Student: What surface of the target does this nanobody cover?

Tutor: A stretch of beta sheet, with neighbouring loops and part of a helix, on the FDX-ACB domain of the phenylalanine–tRNA ligase beta subunit from Rhodospirillum rubrum. All the structures and binding effects here are computed predictions, not measurements.

Student: The target sequence is: SPFQPVARDFAFVVEAGVAGDAVIKAARGADKALITDVVIFDVYQGDRLEAGRKSLALSVTLQPTDHTLSDEEIEAVSARIVGAVTKLTGGSLR

The starting nanobody is: QLQLVETGGGLVKPGGSLRLSCVVSGFTISTYYMAWVRQAPGKELEWVSTIRQSGGETYYEDSVRGRFTISTDNAKNTLYLQMSSLKPEDTAVYYCARGFEGVPEVPGRYRPWGQGTQVTVSS

Folding the sequences together gives this model.
């Protein structure tokens, strides 16, 4: 694609029993046309979080096919990602 | 190839001011959240400040709020941190990085960052 991809990183706090794959699937499903990759690149579980919780760092790649994304479009997709992860996994941003 | 080059550090007395700059190439900063983080000798990496795209919303770690101002010049693809009322506790290497959606309250790896610029606040 001649259009620049955009990556966004998110740090979600989830219950420790939530599978990372569930978070990936929730994020990927937020915009199937734009989101081409979702990876977890860090996992934290330690004394800075309540027992039973972990933090998952995600990188989400947006690959437009027909225009360069505007700031407003990127914010809208980011909100949809947050909404989808929260709804489907109970995750929250910190 | 992505590059972030931090400059503007130095030695300054308590109460002084410095302006840090981060010139970015390889991506357009206005399409990302951008952040300043710092690391004092022997300490963990600490988030300092984040600016959301287009420079409209800014966030600060409690110890720097009211003293530091994050800003951008999108035409120059450059991120700034104006530091005033500097304290010895602000002594650290400062790095710019792409920020996270949300403000991480736990240690995490920020991506990408440059070589950093040393700020030393000492009498």
């Amino acid at each position: 694609s001649p259009f620049q991809p955009v990556a966004r990183d998110f740090a979600f706090v989830v219950e420790a029993g939530v599978a990372g794959d569930a978070v990936i699937k929730a994020a990927r499903g937020a915009d199937k046309a734009l989101i081409t990759d979702v990876v977890i690149f860090d996992v934290y579980q330690g004394d800075r979080l309540e027992a039973g919780r972990k933090s998952l760092a995600l990188s989400v790649t947006l690959q437009p096919t027909d225009h360069t994304l505007s700031d407003e479009e990127i914010e809208a997709v980011s909100a949809r990602i947050v909404g989808a992860v929260t709804k489907l996994t109970g995750g929250s941003l910190r | 190839q992505l590059q972030l080059v931090e400059t503007g550090g130095g030695l300054v007395k308590p109460g002084g001011s410095l302006r840090l700059s981060c010139v970015v190439s390889g991506f357009t900063i206005s399409t990302y959240y951008m952040a300043w983080v710092r690391q004092a000798p022997g300490k963990e990496l600490e988030w300092v400040s984040t600016i959301r795209q287009s420079g409209g919303e800014t966030y600060y770690e409690d110890s720097v709020r009211g003293r530091f101002t994050i800003s951008t010049d999108n035409a120059k693809n450059t991120l700034y941190l104006q530091m005033s009322s500097l304290k010895p506790e602000d002594t650290a290497v400062y790095y710019c990085a792409r920020g996270f959606e949300g403000v991480p309250e736990v240690p995490g790896r920020y991506r990408p960052w440059g070589q950093g610029t040393q700020v030393t606040v000492s009498s």

Numbering runs sequentially along each chain. Do F100I and V106R, in the binder's CDR3, make it bind more tightly?

Tutor: No, predicted binding is weaker. Neither version settles convincingly on the target, so there are no contacts to explain why. The starting design remains our baseline, the best so far.

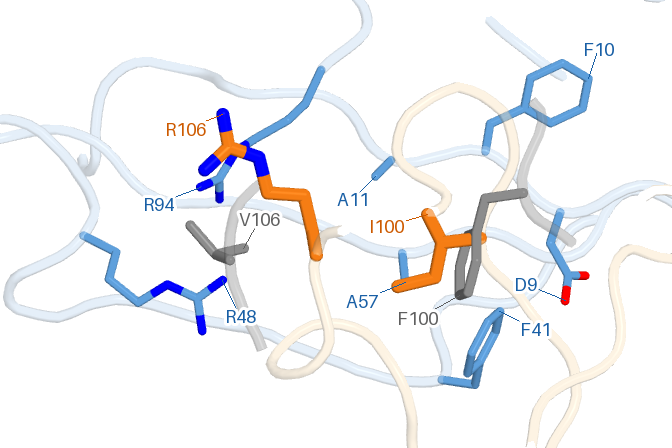
F100I and V106R near target Phe10, Phe41 and Arg48, with old side chains gray, new ones orange and target residues blue. Only one of the repeated predictions is pictured each time, with dashes for its possible hydrogen bonds; only those that persist from model to model count as bonds in the text.

Student: Any binding penalty from T31I, V103D and V106Y?

Tutor: None; it's a predicted bonus, and this becomes the baseline. The binder now has a defined placement. In CDR1, its Ile31 rests against target Val6 and hydrogen-bonds through its backbone to target Arg8. In CDR3, Asp103 meets the oppositely charged target Arg94, while Tyr106 lies against target Tyr44, Arg48, Leu49 and Ser55. The changes arrive together, so none gets sole credit.

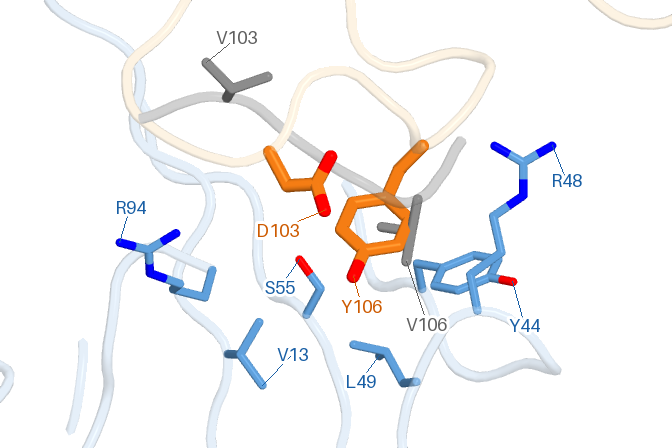
V106Y and V103D with target Tyr44, Arg48, Leu49, Ser55 and Arg94.

Student: Quick check on D103F with Y106R: gain, loss, or wash?

Tutor: A predicted loss. Binder Phe103 still touches target Arg94, but offers no complementary charge. Binder Arg106 trades the tyrosine's contacts for a salt bridge to target Asp42 and a hydrogen bond to the backbone of target Val43. Binder Arg109 also loses target Ser55 and Ala57. The new contacts apparently don't repay what is lost.

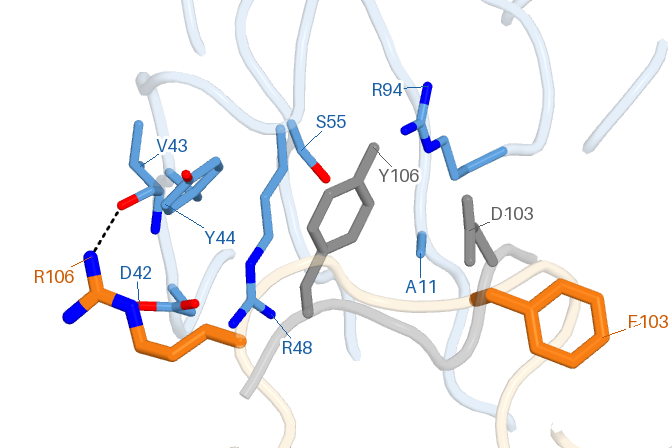
Y106R and D103F with target Asp42, Val43, Tyr44 and Arg94.

Student: Does the variant with Y33R and G99S bind more tightly than the baseline?

Tutor: No, modelled binding is essentially unchanged, so neither is kept. Binder Tyr33 only grazes target Arg8 and Glu75. Its replacement presses against that arginine, where repulsion may offset the closer fit. Binder position 99 just brushes target Asp9 either way.

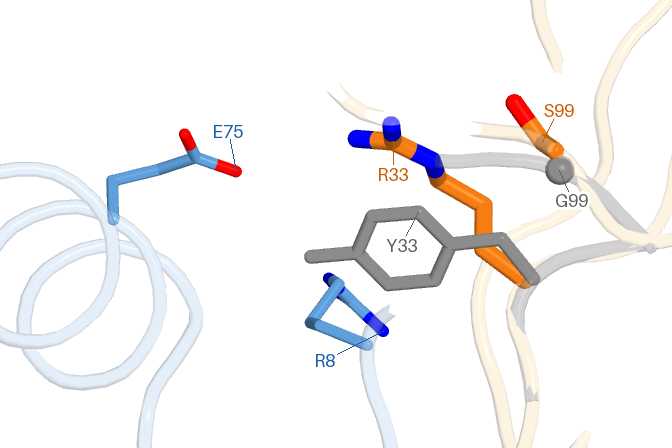
Y33R and G99S near target Arg8 and Glu75, with the old binder overlaid on the new pose.

Student: Is there a penalty for S54K with Y106Q?

Tutor: None is predicted, and no bonus either, so the baseline stands. In CDR2, Ser54 touches target Asp71 and hydrogen-bonds to Glu75 on the same helix; lysine instead reaches target Val6, Ile74 and the Leu69 backbone. Binder Gln106 gives up the tyrosine's contacts and only skims target Arg94. The binder shifts, which may compensate.

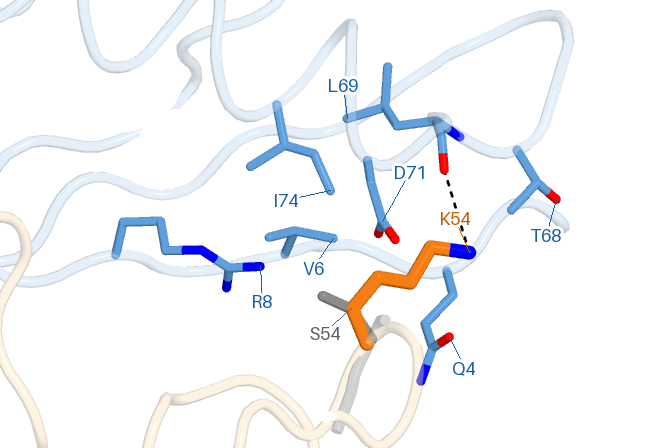
S54K near target Val6, Leu69, Asp71 and Ile74, with the old binder overlaid on the new pose.

Student: R109K and Y110G: gain, loss, or wash?

Tutor: A computed gain, and both carry forward. Local contacts don't explain it. Binder Arg109 has a salt bridge to target Asp42 and hydrogen bonds to target Ser55, whereas lysine holds nothing steadily. Binder Tyr110 has no lasting contact, and glycine hardly reaches target Asp9. The benefit may come from the binder repositioning: its Ile31 now meets target Asp71, its Tyr32 meets target Arg8, and its Asp103 pairs backbones with target Ala11.

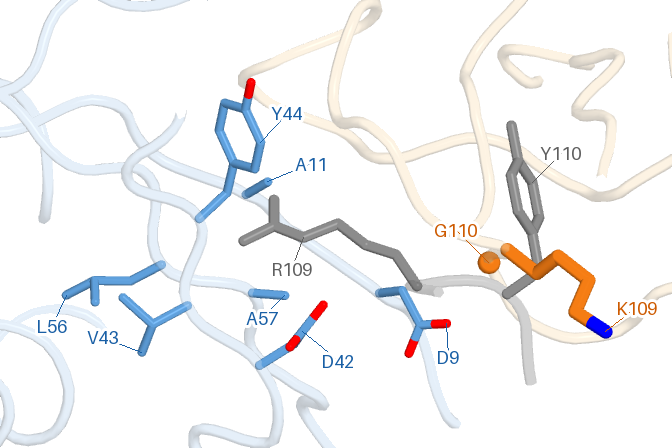
R109K and Y110G with target Asp9, Asp42 and Ala57.

Student: Do Y32E and F100L tighten binding?

Tutor: No, it's predicted to stay about the same, and the baseline holds. Binder Leu100 covers the same patch as phenylalanine, target Asp9, Phe10, Ala11, Phe41 and Ala57, suggesting that a ring isn't essential. Binder Glu32 leaves the tyrosine's place against target Arg8 and just grazes target Ala7. As the binder shifts, its Phe27 picks up target Pro5 and Val6.

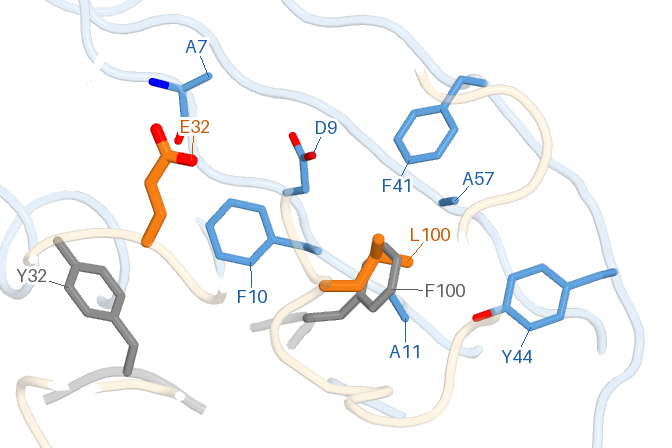
F100L and Y32E with target Ala7, Phe10, Phe41 and Ala57.

Student: Any penalty from T28S and F100I?

Tutor: None; the prediction is a bonus, giving a new baseline. Binder position 28 scarcely touches target Asp71 before or after. Binder Ile100 keeps the phenylalanine's partners except target Phe41, which binder Tyr106 now covers. Binder Asp103 exchanges its bonds to target Ala11 and Ser55 for one to target Tyr44. CDR3 may fit the sheet better, though this step doesn't separate the two changes.

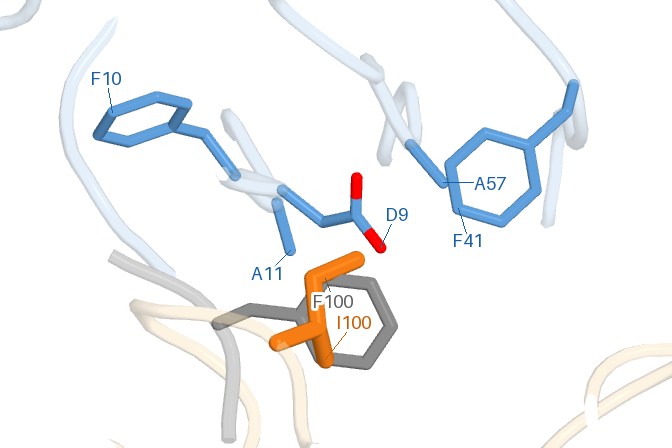
F100I with target Asp9, Phe10, Ala11, Phe41 and Ala57.

Student: What about S28R, I31F and I100N: gain, loss, or wash?

Tutor: A large predicted loss, with no reliable placement left. In the baseline, binder Ser28 is peripheral, but its Ile31 nestles against target Asp71, Ile74 and Glu75, and its Ile100 sits on the sheet. A bulky ring may not fit against the helix, and polar asparagine may suit the largely nonpolar sheet patch poorly. The arginine could contribute too.

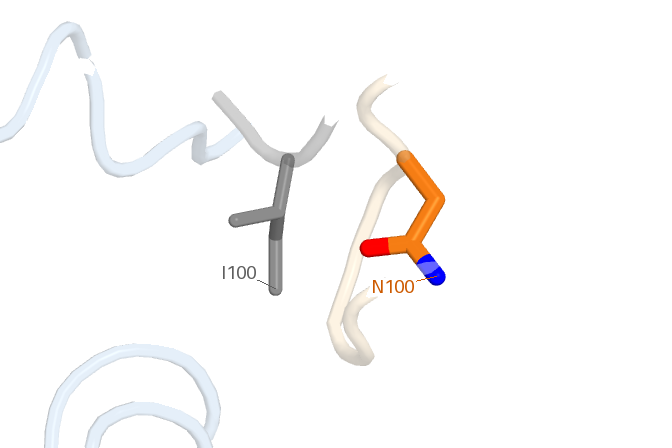
I100N, with the old binder overlaid on the new pose and no target residue near enough to draw.

Student: Is binding tighter with D103R and Y106R?

Tutor: No, it's predicted to be far weaker, and the binder's position becomes uncertain. Binder Asp103 forms a salt bridge with target Arg94 in the baseline, so reversing its charge plausibly brings repulsion. The step also removes binder Tyr106, which lies against target Phe41 and Tyr44 and hydrogen-bonds to target Asp42.

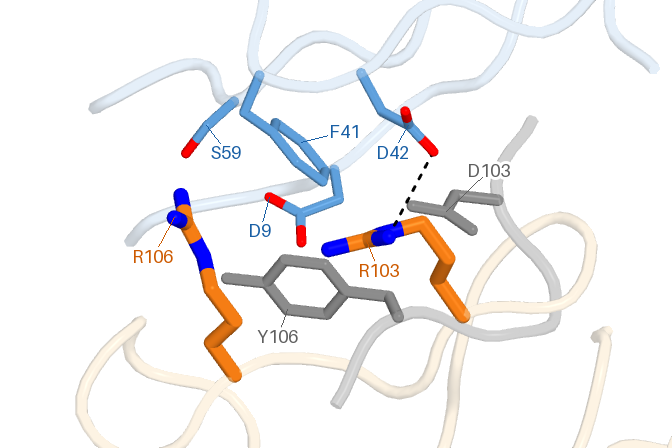
D103R and Y106R near target Asp9, Phe41 and Asp42, with the old binder overlaid on the new pose.

Student: Do Y32D and Y106M carry a penalty?

Tutor: Yes, a heavy one in the prediction, which no longer places the binder with confidence. Binder Tyr32 leans on target Arg8, and aspartate offers much less surface for that. Methionine lacks the ring and hydroxyl that binder Tyr106 presents around target Asp42. Either loss could matter.

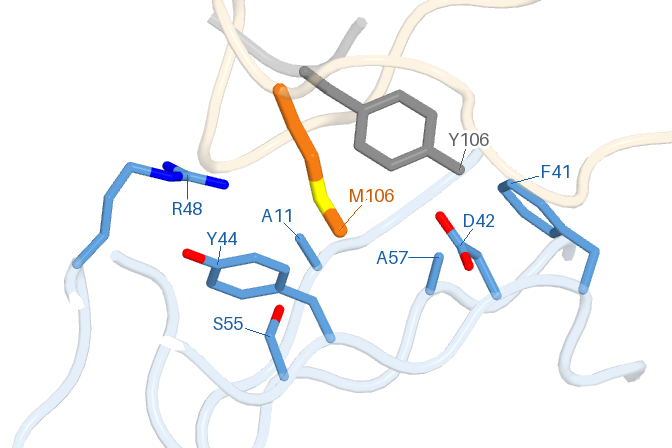
Y106M with target Phe41, Asp42 and Tyr44.

Student: Gain, loss, or wash for S28T with Y106V?

Tutor: A large computed loss, without a trustworthy docked arrangement. Binder Ser28 hardly touches the target, so suspicion falls on valine being too short to replace tyrosine across target Phe41, Asp42 and Tyr44. The pairing leaves that unproven.

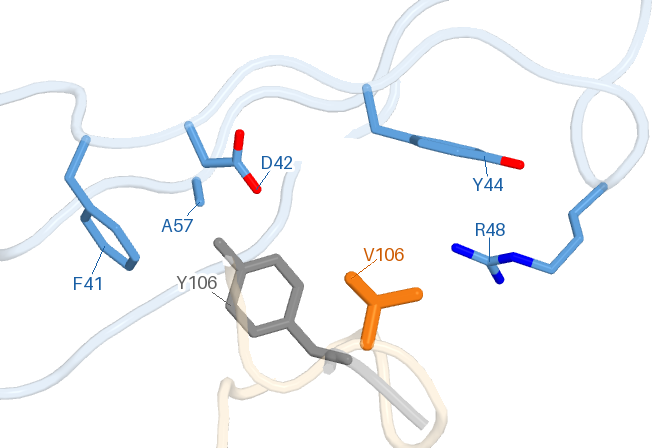
Y106V with target Phe41, Asp42 and Tyr44.

Student: Does the variant with I31T, I100A and K109R bind more tightly?

Tutor: No, expected binding is much weaker. Binder Thr31 retains only a glancing touch on the target helix, and binder Ala100 no longer reaches target Ala57. Binder Arg109 regains its salt bridge to target Asp42, but binder Glu101 loses its own to target Arg8. Reduced nonpolar packing is a plausible cause.

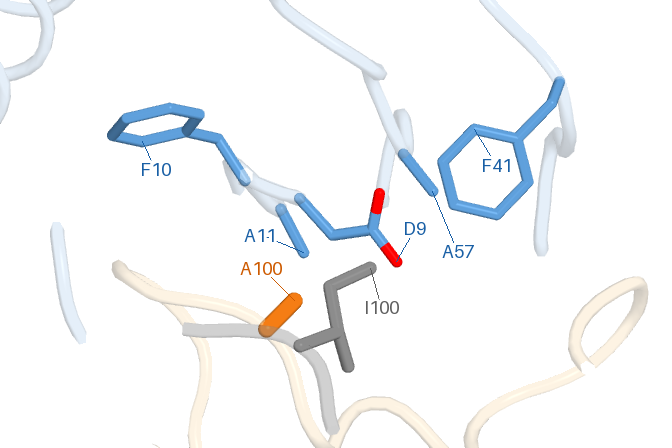
I100A with target Asp9, Phe10, Ala11 and Ala57.

Student: Any binding penalty from Y106K and R111H?

Tutor: None predicted, and no bonus, so neither is adopted. Binder Lys106 leaves the tyrosine's patch and sits near the like-charged target Arg94. Binder His111 loses the arginine's contact with target Phe41 and salt bridge to target Asp9. New hydrogen bonds join binder Gln1 to target Gln4 and binder Ser28 to target Asp71, but the contacts don't fully explain this tolerance.

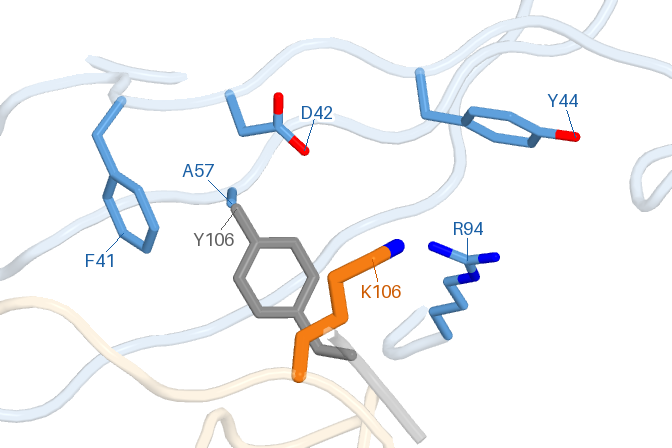
Y106K with target Phe41, Asp42, Tyr44 and Arg94.

Student: And R98W with R111M: gain, loss, or wash?

Tutor: A large predicted loss, leaving no dependable binding geometry. In the baseline, binder Arg98 hydrogen-bonds to the backbone of target Ala7, and binder Arg111 pairs with target Asp9. The previous step tolerates losing that pair, so the bulky tryptophan is a reasonable suspect, though it isn't tested alone.

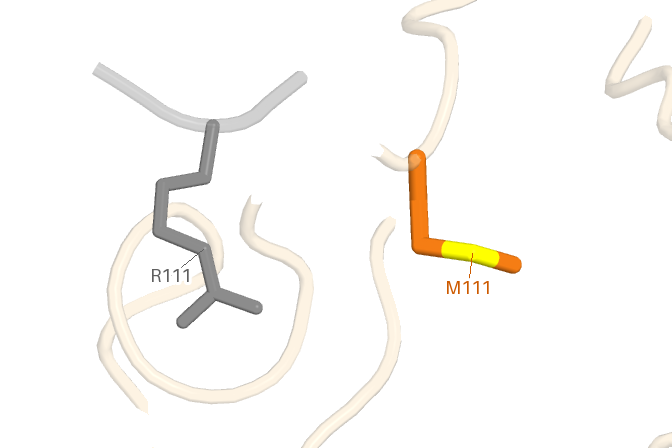
R111M, with the old binder overlaid on the new pose and no target residue within drawing range.

Student: Which design comes out best overall?

Tutor: The one carrying T28S, T31I, F100I, V103D, V106Y, R109K and Y110G. It has a confidently modelled interface and is predicted to bind far better than the start. Its sequence is: QLQLVETGGGLVKPGGSLRLSCVVSGFSISIYYMAWVRQAPGKELEWVSTIRQSGGETYYEDSVRGRFTISTDNAKNTLYLQMSSLKPEDTAVYYCARGIEGDPEYPGKGRPWGQGTQVTVSS

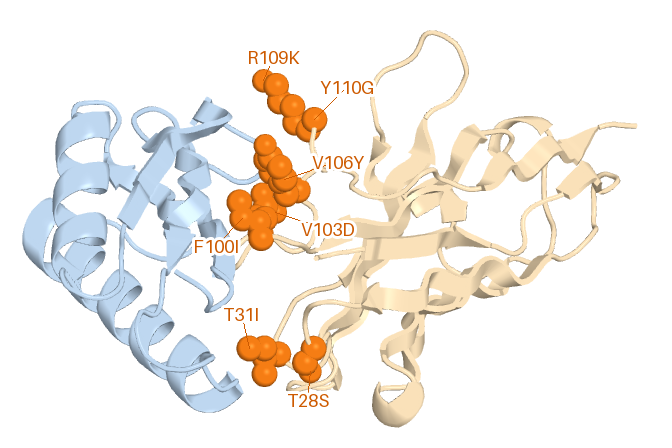
The whole final complex, with the target pale blue, the binder pale orange and side chains that differ from the start as orange spheres.

Student: So what does this target want from a binder?

Tutor: The predictions favor medium-sized nonpolar side chains at binder positions 31 and 100, with isoleucine against the target helix and sheet respectively. They also favor binder Tyr32 against target Arg8, and binder Tyr106 across target Phe41, Asp42 and Tyr44, although variants with glutamate at 32, or glutamine or lysine at 106, hold level.

Around that packing, they favor matched charges. Binder Glu101, Asp103 and Glu105 pair with target Arg8, Arg94 and Arg48 respectively, and binder Arg52 and Arg111 with target Glu75 and Asp9. Binder Glu101 also pairs its backbone with target Asp9 and Ala11, while binder Arg98 holds the backbone of target Ala7.

Because the changes come in groups, the warnings are inferences. On the binder, the predictions argue against losing the acid at 103, making 100 tiny or polar, putting phenylalanine or threonine at 31, using arginine, methionine or valine at 106, and placing tryptophan at 98.